# Redesigning an antibody against a bacterial DUF1311 protein

The target is a bacterial protein containing a DUF1311 domain. Its binding site is helical, combining acidic, basic and hydrophobic patches. The binder is an antibody Fv.

Target sequence: MAIFSCLSLFGQSVSKHPIDVELDRCLQDSSGQSTAGMRECTYAAMDAWDDAMNKTYVELMMALSPASQDSLRQAQRAWLVFRDSQFALNDQVYMNDLNGTMYHVMASYANMDVVKRRAEELRNMMEIVKLK

Starting binder: VH: QVQLVQSGAEVKKPGSSVKVSCKASGGYRYRYRASWVRQAPGQGLEWMGGINTRRGTANYAQKFQGRVTITADESTSTAYMELSSLRSEDTAVYYCARISGEGILLDLHVWGKGTTVTVSS VL: QSVLTQPPSVSAAPGQKVTISCSGSSSILGYKIVSWYQQLPGTAPKLLIYDNIERPSGIPDRFSGSKSGTSATLGITGLQTGDEADYYCGTGDVENPNYYVFGGGTKLTVL

Predicted structure:
Amino acid sequence: MAIFSCLSLFGQSVSKHPIDVELDRCLQDSSGQSTAGMRECTYAAMDAWDDAMNKTYVELMMALSPASQDSLRQAQRAWLVFRDSQFALNDQVYMNDLNGTMYHVMASYANMDVVKRRAEELRNMMEIVKLK
Amino acid sequence: QVQLVQSGAEVKKPGSSVKVSCKASGGYRYRYRASWVRQAPGQGLEWMGGINTRRGTANYAQKFQGRVTITADESTSTAYMELSSLRSEDTAVYYCARISGEGILLDLHVWGKGTTVTVSS
Amino acid sequence: QSVLTQPPSVSAAPGQKVTISCSGSSSILGYKIVSWYQQLPGTAPKLLIYDNIERPSGIPDRFSGSKSGTSATLGITGLQTGDEADYYCGTGDVENPNYYVFGGGTKLTVL
């Protein structure tokens, strides 16, 4: 019986990632809860997810065969192109096509989420690789 | 495009301090990590320290620990390096450098053109 | 961590190939990712190779990188007089992402 499977069944016991915990604390600590403060909290979280993604990339490169390393490198380069294009789309829609400073906060969150999802994807692969 | 503009050349006396600035402009990509690198005449590149400009967290090469302070002001997109207790051996060109969108890791992709600091009596 | 060691100088004639090595003092270098920088006389360094083998946009394919074990290698083919420069390897520390280290540098002379 996998411990992970039991925890998933109860849902309520799934702990947040430390980066998500810190984001929540930052958003609560932003006095006045200004949109500028929300954007800075979100960008700090994005920086942390970028650090996590890069650390996992190096771990994978150390663990993978040469052929798999080449595939990972190609995938990460393609993802960087996607990331930049998605950032441009998010910024254009949320900061130029829509009116209001709250949409600028939504842009920062959308951009952070692009990086967070990639960090999670690489972490998931690394955890599988560790089991072999 | 990210560009790094550094403050101008400085002439300093031994025992004094120097503070060099590095302003980032252009682009909407990651701009949160900055490094300071120096090069004495005829010598190689020497990493001095770096900073996460969003969090203000700095790390220093052991050689400079206690003499260097690296700070950042996010409102002006500017990083600073201050070197104290200057000696003639600190005469060098001081570069700032940053990660860019093409960098997967901690690559120093974008460089300022350097600030010459001369320490003489 | 490890000091990155490069030969102090190398030379070759125009049109020839040259390699520049970068090695660590420990076997842990086999687990690090290496970048290469070119510094033309009187200019700031420029990123030439990252992720052991990748060229940024605008770097011609006669510059190549490789890594095997505890050694990384920069290769330059079709040497031109304009390639005369100092070359540095470098590596970051993902556990301390604000940390970086350079090799001692290699002066390339094109005879």

H: and L: mark the binder's heavy and light chains, and unprefixed residues are the target's. Numbering runs sequentially along each chain. All structures and binding changes here are computed, not observed.

## H:Tyr30Thr+H:Tyr32Ile+L:Tyr31Trp

Q: Suppose H:Tyr30Thr+H:Tyr32Ile+L:Tyr31Trp is introduced. What happens to binding?

A: It is predicted to weaken sharply. In the starting design, H:Tyr30 in CDR-H1 rests against Met46, Asp50, Arg83 and Phe87, H:Tyr32 hydrogen-bonds to Asp50, and L:Tyr31 meets Met62. Threonine may be too small to replace the first ring, but the variant has no reliable pose to show this.

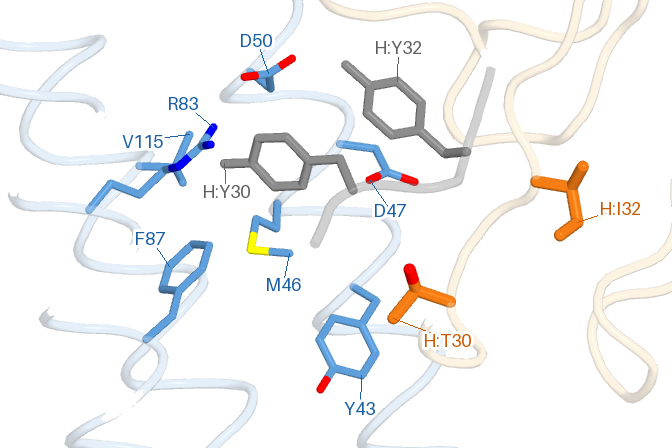
H:Tyr30Thr+H:Tyr32Ile overlaid on the earlier pose near Met46, Asp50 and Phe87, with old side chains gray, new ones orange and target residues blue. Dashes in these pictures mark polar contacts in a single prediction; some don't hold up in repeat predictions, and the text doesn't count them.

## H:Arg29Gln+H:Tyr30Arg+L:Glu54Asp+L:Val94Tyr

Q: Does H:Arg29Gln+H:Tyr30Arg+L:Glu54Asp+L:Val94Tyr improve affinity?

A: No, predicted affinity drops steeply, and the pose is uncertain. H:Arg29 has no stable contact to lose. However, arginine replaces the H:Tyr30 ring, aspartate shortens the side chain pairing with Arg73 and Arg77, and tyrosine adds bulk beside Lys55 and Val58. Any of these could matter.

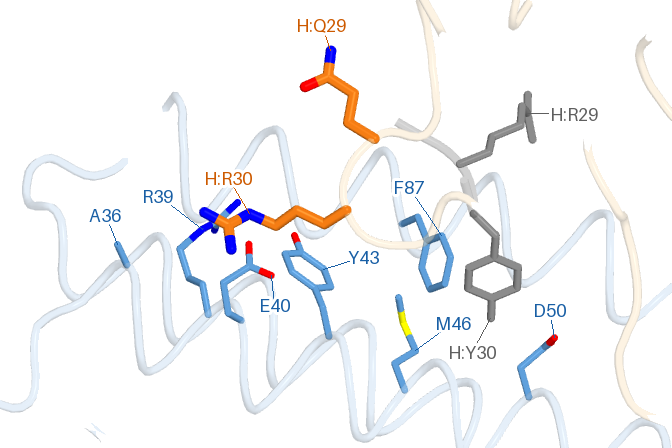
H:Tyr30Arg+H:Arg29Gln overlaid on the earlier pose near Tyr43, Met46 and Phe87.

## H:Tyr30Met+H:Arg54Ile+L:Glu54Trp

Q: Is the H:Tyr30Met+H:Arg54Ile+L:Glu54Trp variant a worse binder than the current lead?

A: Yes, it is predicted to be worse, with no dependable pose. Besides losing the H:Tyr30 ring, it removes charges that form salt bridges: H:Arg54 with Glu40 and Asp47, and L:Glu54 with Arg73 and Arg77. Hydrophobic replacements cannot supply these pairings.

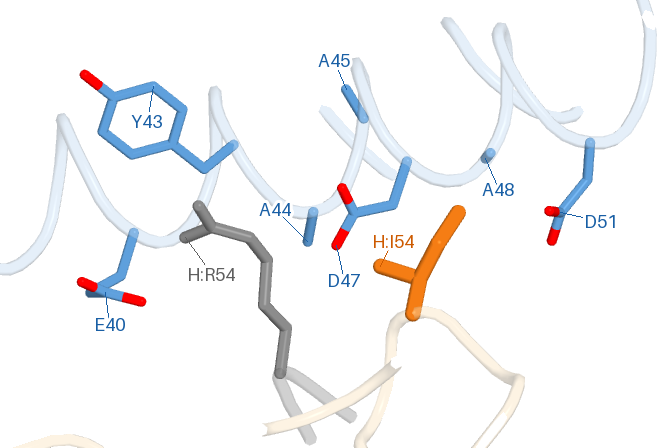
H:Arg54Ile overlaid on the earlier pose near Glu40, Tyr43 and Asp47.

## H:Tyr30Arg+H:Arg33Gly

Q: What would H:Tyr30Arg+H:Arg33Gly do to binding?

A: It would probably weaken greatly. Glycine cannot replace the salt bridge from H:Arg33 to Asp51, and arginine may suit the Met46 and Phe87 patch poorly. Without a trustworthy pose, both explanations remain inferences.

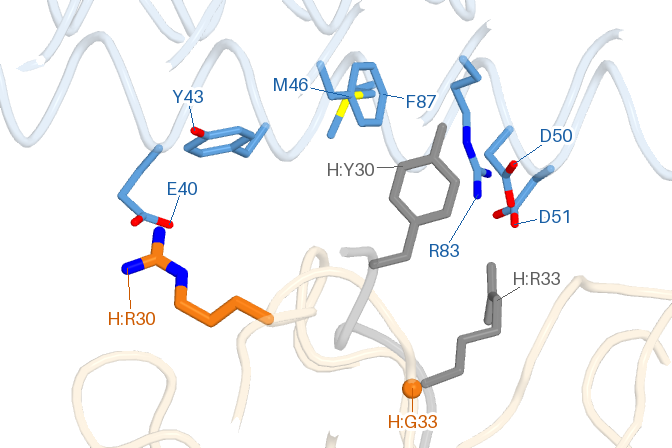
H:Tyr30Arg+H:Arg33Gly overlaid on the earlier pose near Met46, Asp51 and Phe87.

## H:Tyr32Phe+L:Tyr50Ile

Q: Could you tell me whether H:Tyr32Phe+L:Tyr50Ile improves affinity?

A: No, predicted affinity falls a long way. Phenylalanine lacks the hydroxyl H:Tyr32 offers Asp50, while the framework residue L:Tyr50 only grazes Arg77 in the lead. The variant cannot be placed confidently, and the cause is unclear.

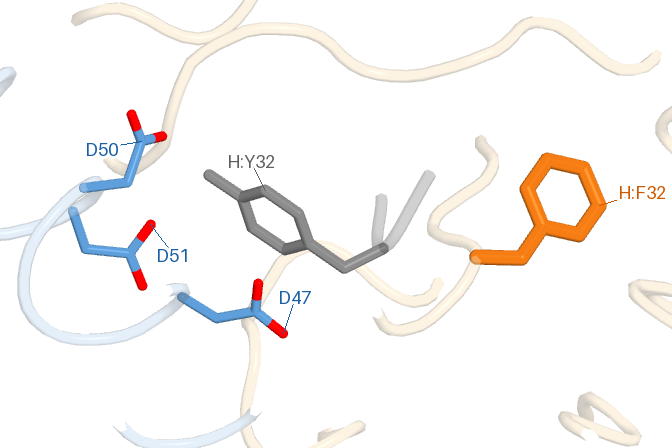
H:Tyr32Phe overlaid on the earlier pose near Asp47, Asp50 and Asp51.

## H:Tyr32Asn+H:Arg55Ala

Q: Does H:Tyr32Asn+H:Arg55Ala bind worse than the current lead?

A: No, it is predicted to bind better and becomes the lead. H:Asn32 only brushes Asp47 and loses the Asp50 hydrogen bond, so that bond appears dispensable. H:Ala55 in CDR-H2 gives up faint contacts with Asp47, Ala48 and Asp51. These losses do not explain the gain.

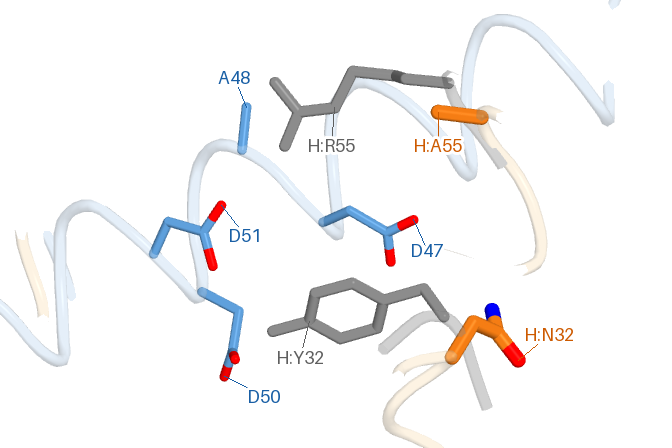
H:Tyr32Asn+H:Arg55Ala beside Asp47, Ala48, Asp50 and Asp51.

## H:Tyr30Phe+H:Asn32Pro+H:Gly103Leu+H:Leu106Tyr

Q: Suppose we make H:Tyr30Phe+H:Asn32Pro+H:Gly103Leu+H:Leu106Tyr. How does binding respond?

A: It likely improves, and these changes carry forward. H:Phe30 stays against Met46, Asp50 and Arg83, though the Asp50 hydrogen bond and the Phe87 and Val115 contacts go. H:Pro32 settles against Asp47, and H:Leu103, like the glycine, just reaches Leu80.

In CDR-H3, H:Tyr106 hydrogen-bonds to Asp51 and Asn54, where leucine had no stable contact. That is a plausible contribution, although no change is tested alone.

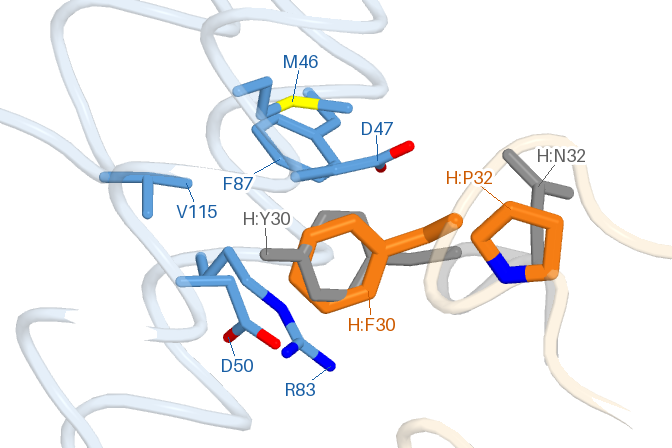
H:Tyr30Phe+H:Asn32Pro beside Met46, Asp47, Asp50 and Arg83.

## H:Pro32Asn+L:Lys32Arg+L:Ile33Leu

Q: Does H:Pro32Asn+L:Lys32Arg+L:Ile33Leu raise affinity?

A: Yes, predicted affinity improves, making this the current lead. The restored H:Asn32 loses proline's Asp47 contact. In CDR-L1, L:Arg32 newly grazes Met62, while L:Leu33 trades packing against Met61 for light touches on Tyr57 and Met62. The contacts offer no clear reason for the improvement.

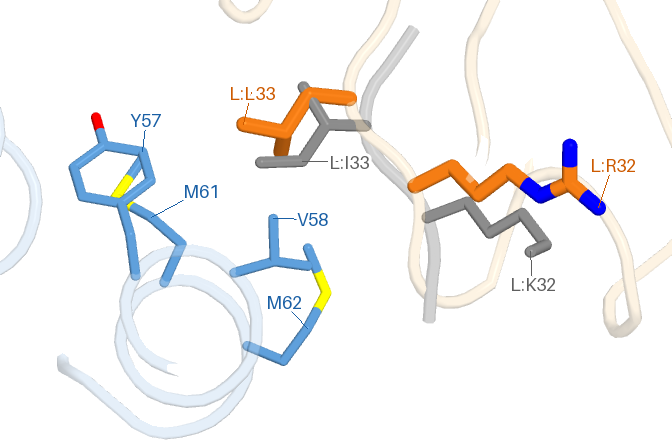
L:Ile33Leu+L:Lys32Arg beside Tyr57, Met61 and Met62.

## H:Leu103Val+L:Val94Ile

Q: Is H:Leu103Val+L:Val94Ile a weaker binder than the current lead?

A: Yes, it is modelled as weaker. H:Val103 still skims Leu80, and L:Ile94 in CDR-L3 keeps valine's contacts with Asn54, Lys55 and Val58. With the partners unchanged, the contacts leave this loss unexplained.

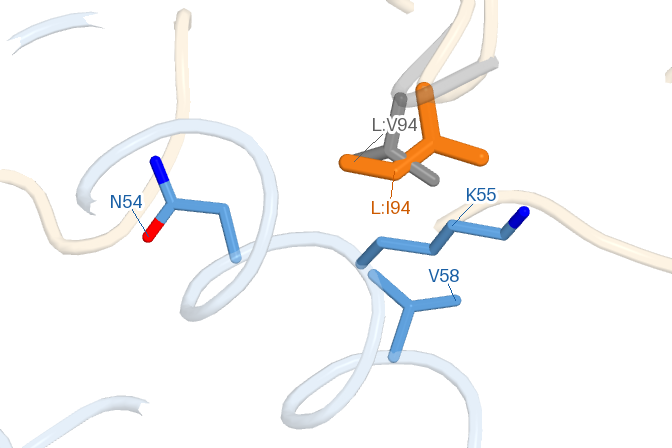
L:Val94Ile beside Asn54, Lys55 and Val58.

## L:Gly30Tyr+L:Val94Tyr

Q: What happens to binding with L:Gly30Tyr+L:Val94Tyr?

A: It probably weakens substantially. L:Tyr30 only brushes Met62, as glycine does. L:Tyr94 keeps Lys55 and Val58 but loses Asn54, and elsewhere L:Asp51 stops packing against Arg73. The added bulk may shift the light chain.

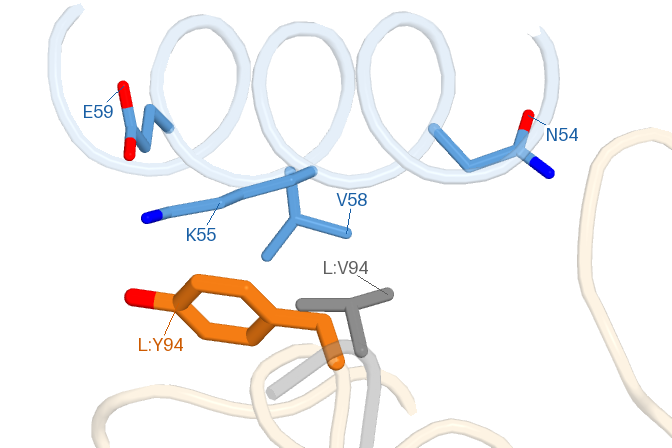
L:Val94Tyr beside Asn54, Lys55 and Val58.

## H:Arg29Glu+H:Gly101Asn+H:Leu103Met+L:Pro97Ala

Q: Can you tell me whether H:Arg29Glu+H:Gly101Asn+H:Leu103Met+L:Pro97Ala improves affinity?

A: No, computed affinity drops. H:Glu29 loses the Tyr43 packing that arginine has in this lead, and H:Asn101 exchanges glycine's backbone hydrogen bond with Arg83 for a faint Asp84 contact. H:Met103 still grazes Leu80, while L:Ala97 loses a light touch on Asp51.

Elsewhere, H:Phe30 loses Asp50 and L:Val94 loses Asn54. A new hydrogen bond from H:Asn52 to Asp47 apparently cannot compensate.

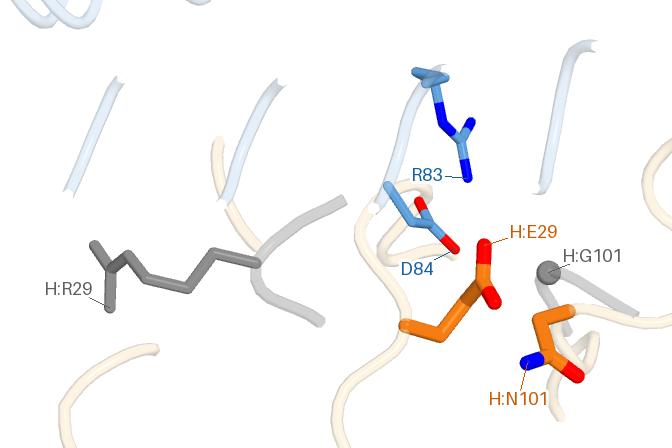
H:Arg29Glu+H:Gly101Asn with Arg83 and Asp84, the old binder overlaid on the new pose.

## H:Leu103Met+L:Pro97Lys

Q: Does H:Leu103Met+L:Pro97Lys bind worse than the current lead?

A: Yes, it is predicted to be far worse. Locally little differs: H:Met103 skims Leu80, and L:Lys97 loses proline's slight Asp51 contact. Farther away, H:Phe30 loses Met46, Asp50 and Arg83, and L:Glu95 approaches the like-charged Glu59. Although H:Asn52 gains Asp47 and H:Ile104 gains Arg73, the pattern suggests an unfavorable shift in pose.

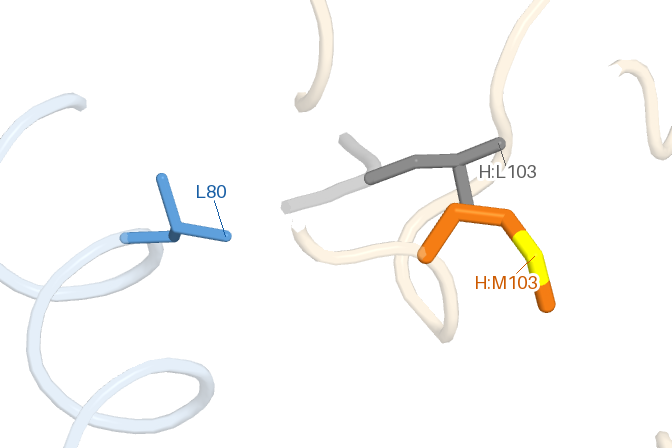
H:Leu103Met beside Leu80.

## H:Phe30Lys+H:Ile104Ser+L:Pro97Asn

Q: Suppose H:Phe30Lys+H:Ile104Ser+L:Pro97Asn is introduced. What becomes of binding?

A: It likely weakens severely, and no reliable pose emerges. In the lead, H:Phe30 covers Met46, Asp50, Arg83 and Phe87, H:Ile104 lies against Tyr57, Gln76 and Arg77, and L:Pro97 grazes Asp51. Charged or polar replacements probably sacrifice hydrophobic packing.

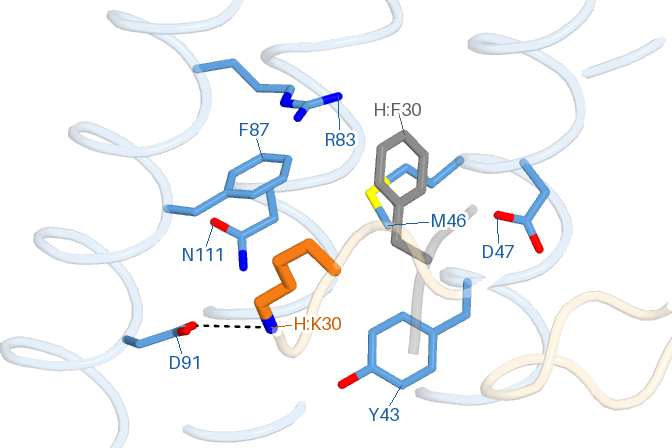
H:Phe30Lys overlaid on the earlier pose near Met46, Arg83 and Phe87.

## L:Tyr31Lys+L:Leu33Asn+L:Val94Ala

Q: Does L:Tyr31Lys+L:Leu33Asn+L:Val94Ala improve affinity?

A: No, predicted affinity plunges. L:Lys31 and L:Asn33 remain marginal contacts but bring polar groups near Val58. L:Ala94 keeps Lys55 while losing Asn54 and Val58, perhaps because it is too short. L:Pro97 gains packing against Asp51, but L:Asp51 loses its packing against Arg73.

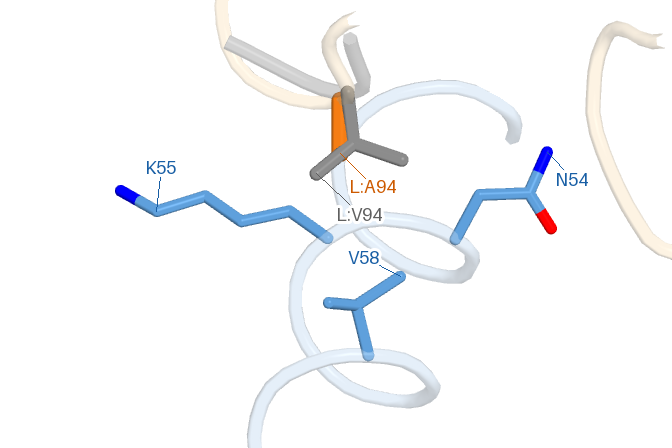
L:Val94Ala beside Asn54, Lys55 and Val58.

## H:Tyr28Ile+L:Val94Leu

Q: Is the H:Tyr28Ile+L:Val94Leu variant worse than the current lead?

A: Yes, it is expected to bind less well. H:Ile28 loses tyrosine's faint Asp84 contact. L:Leu94 keeps Val58 but leaves Asn54 and Lys55, although L:Leu33 now also packs against Val58. Leucine's shape may fit less well than valine's.

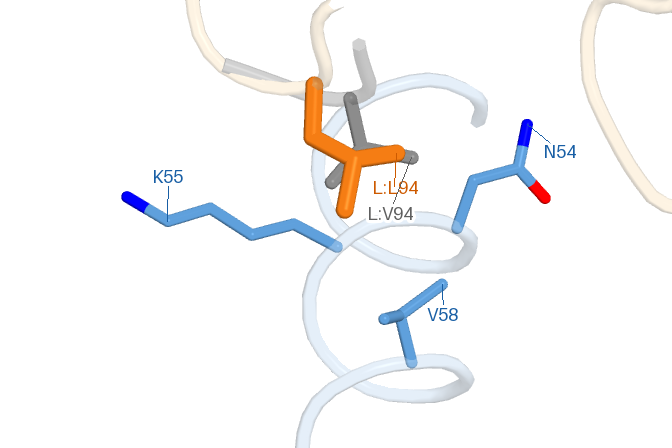
L:Val94Leu beside Asn54, Lys55 and Val58.

## The resulting design

The best design carries H:Tyr30Phe+H:Tyr32Asn+H:Arg55Ala+H:Gly103Leu+H:Leu106Tyr+L:Lys32Arg+L:Ile33Leu. It is predicted to bind far better than the start, with a confidently modelled interface.

Final binder: VH: QVQLVQSGAEVKKPGSSVKVSCKASGGYRFRNRASWVRQAPGQGLEWMGGINTRAGTANYAQKFQGRVTITADESTSTAYMELSSLRSEDTAVYYCARISGELILYDLHVWGKGTTVTVSS VL: QSVLTQPPSVSAAPGQKVTISCSGSSSILGYRLVSWYQQLPGTAPKLLIYDNIERPSGIPDRFSGSKSGTSATLGITGLQTGDEADYYCGTGDVENPNYYVFGGGTKLTVL

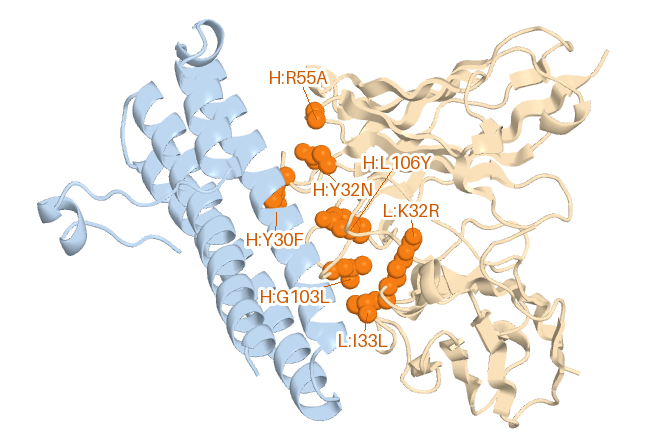
The final complex, with the target pale blue, the binder pale orange and side chains that differ from the start as orange spheres.

## What this target wants

Every variant combines changes, so preferences at single positions are inferences.

The predictions favor an aromatic ring at H:30 against Met46 and Phe87, with hydrophobic H:Ile104 and H:Leu105 around Tyr57. They favor H:Tyr106 for hydrogen bonds to Asp51 and Asn54, and H:Gly101, whose backbone meets Arg83. Compact L:Val94 suits Asn54, Lys55 and Val58, and every variant replacing it fares worse.

They also favor matched charges. H:Arg31 pairs with Asp50, despite lying near Arg83, H:Arg33 with Asp51, and H:Arg54 with Glu40 and Asp47. On the light chain, L:Asp51 pairs with Arg73, L:Glu54 with Arg73 and Arg77, and L:Glu95 with Lys55.

The predictions discourage removing these salt bridges, putting non-aromatic side chains at H:30, making H:104 small and polar, or replacing L:Pro97.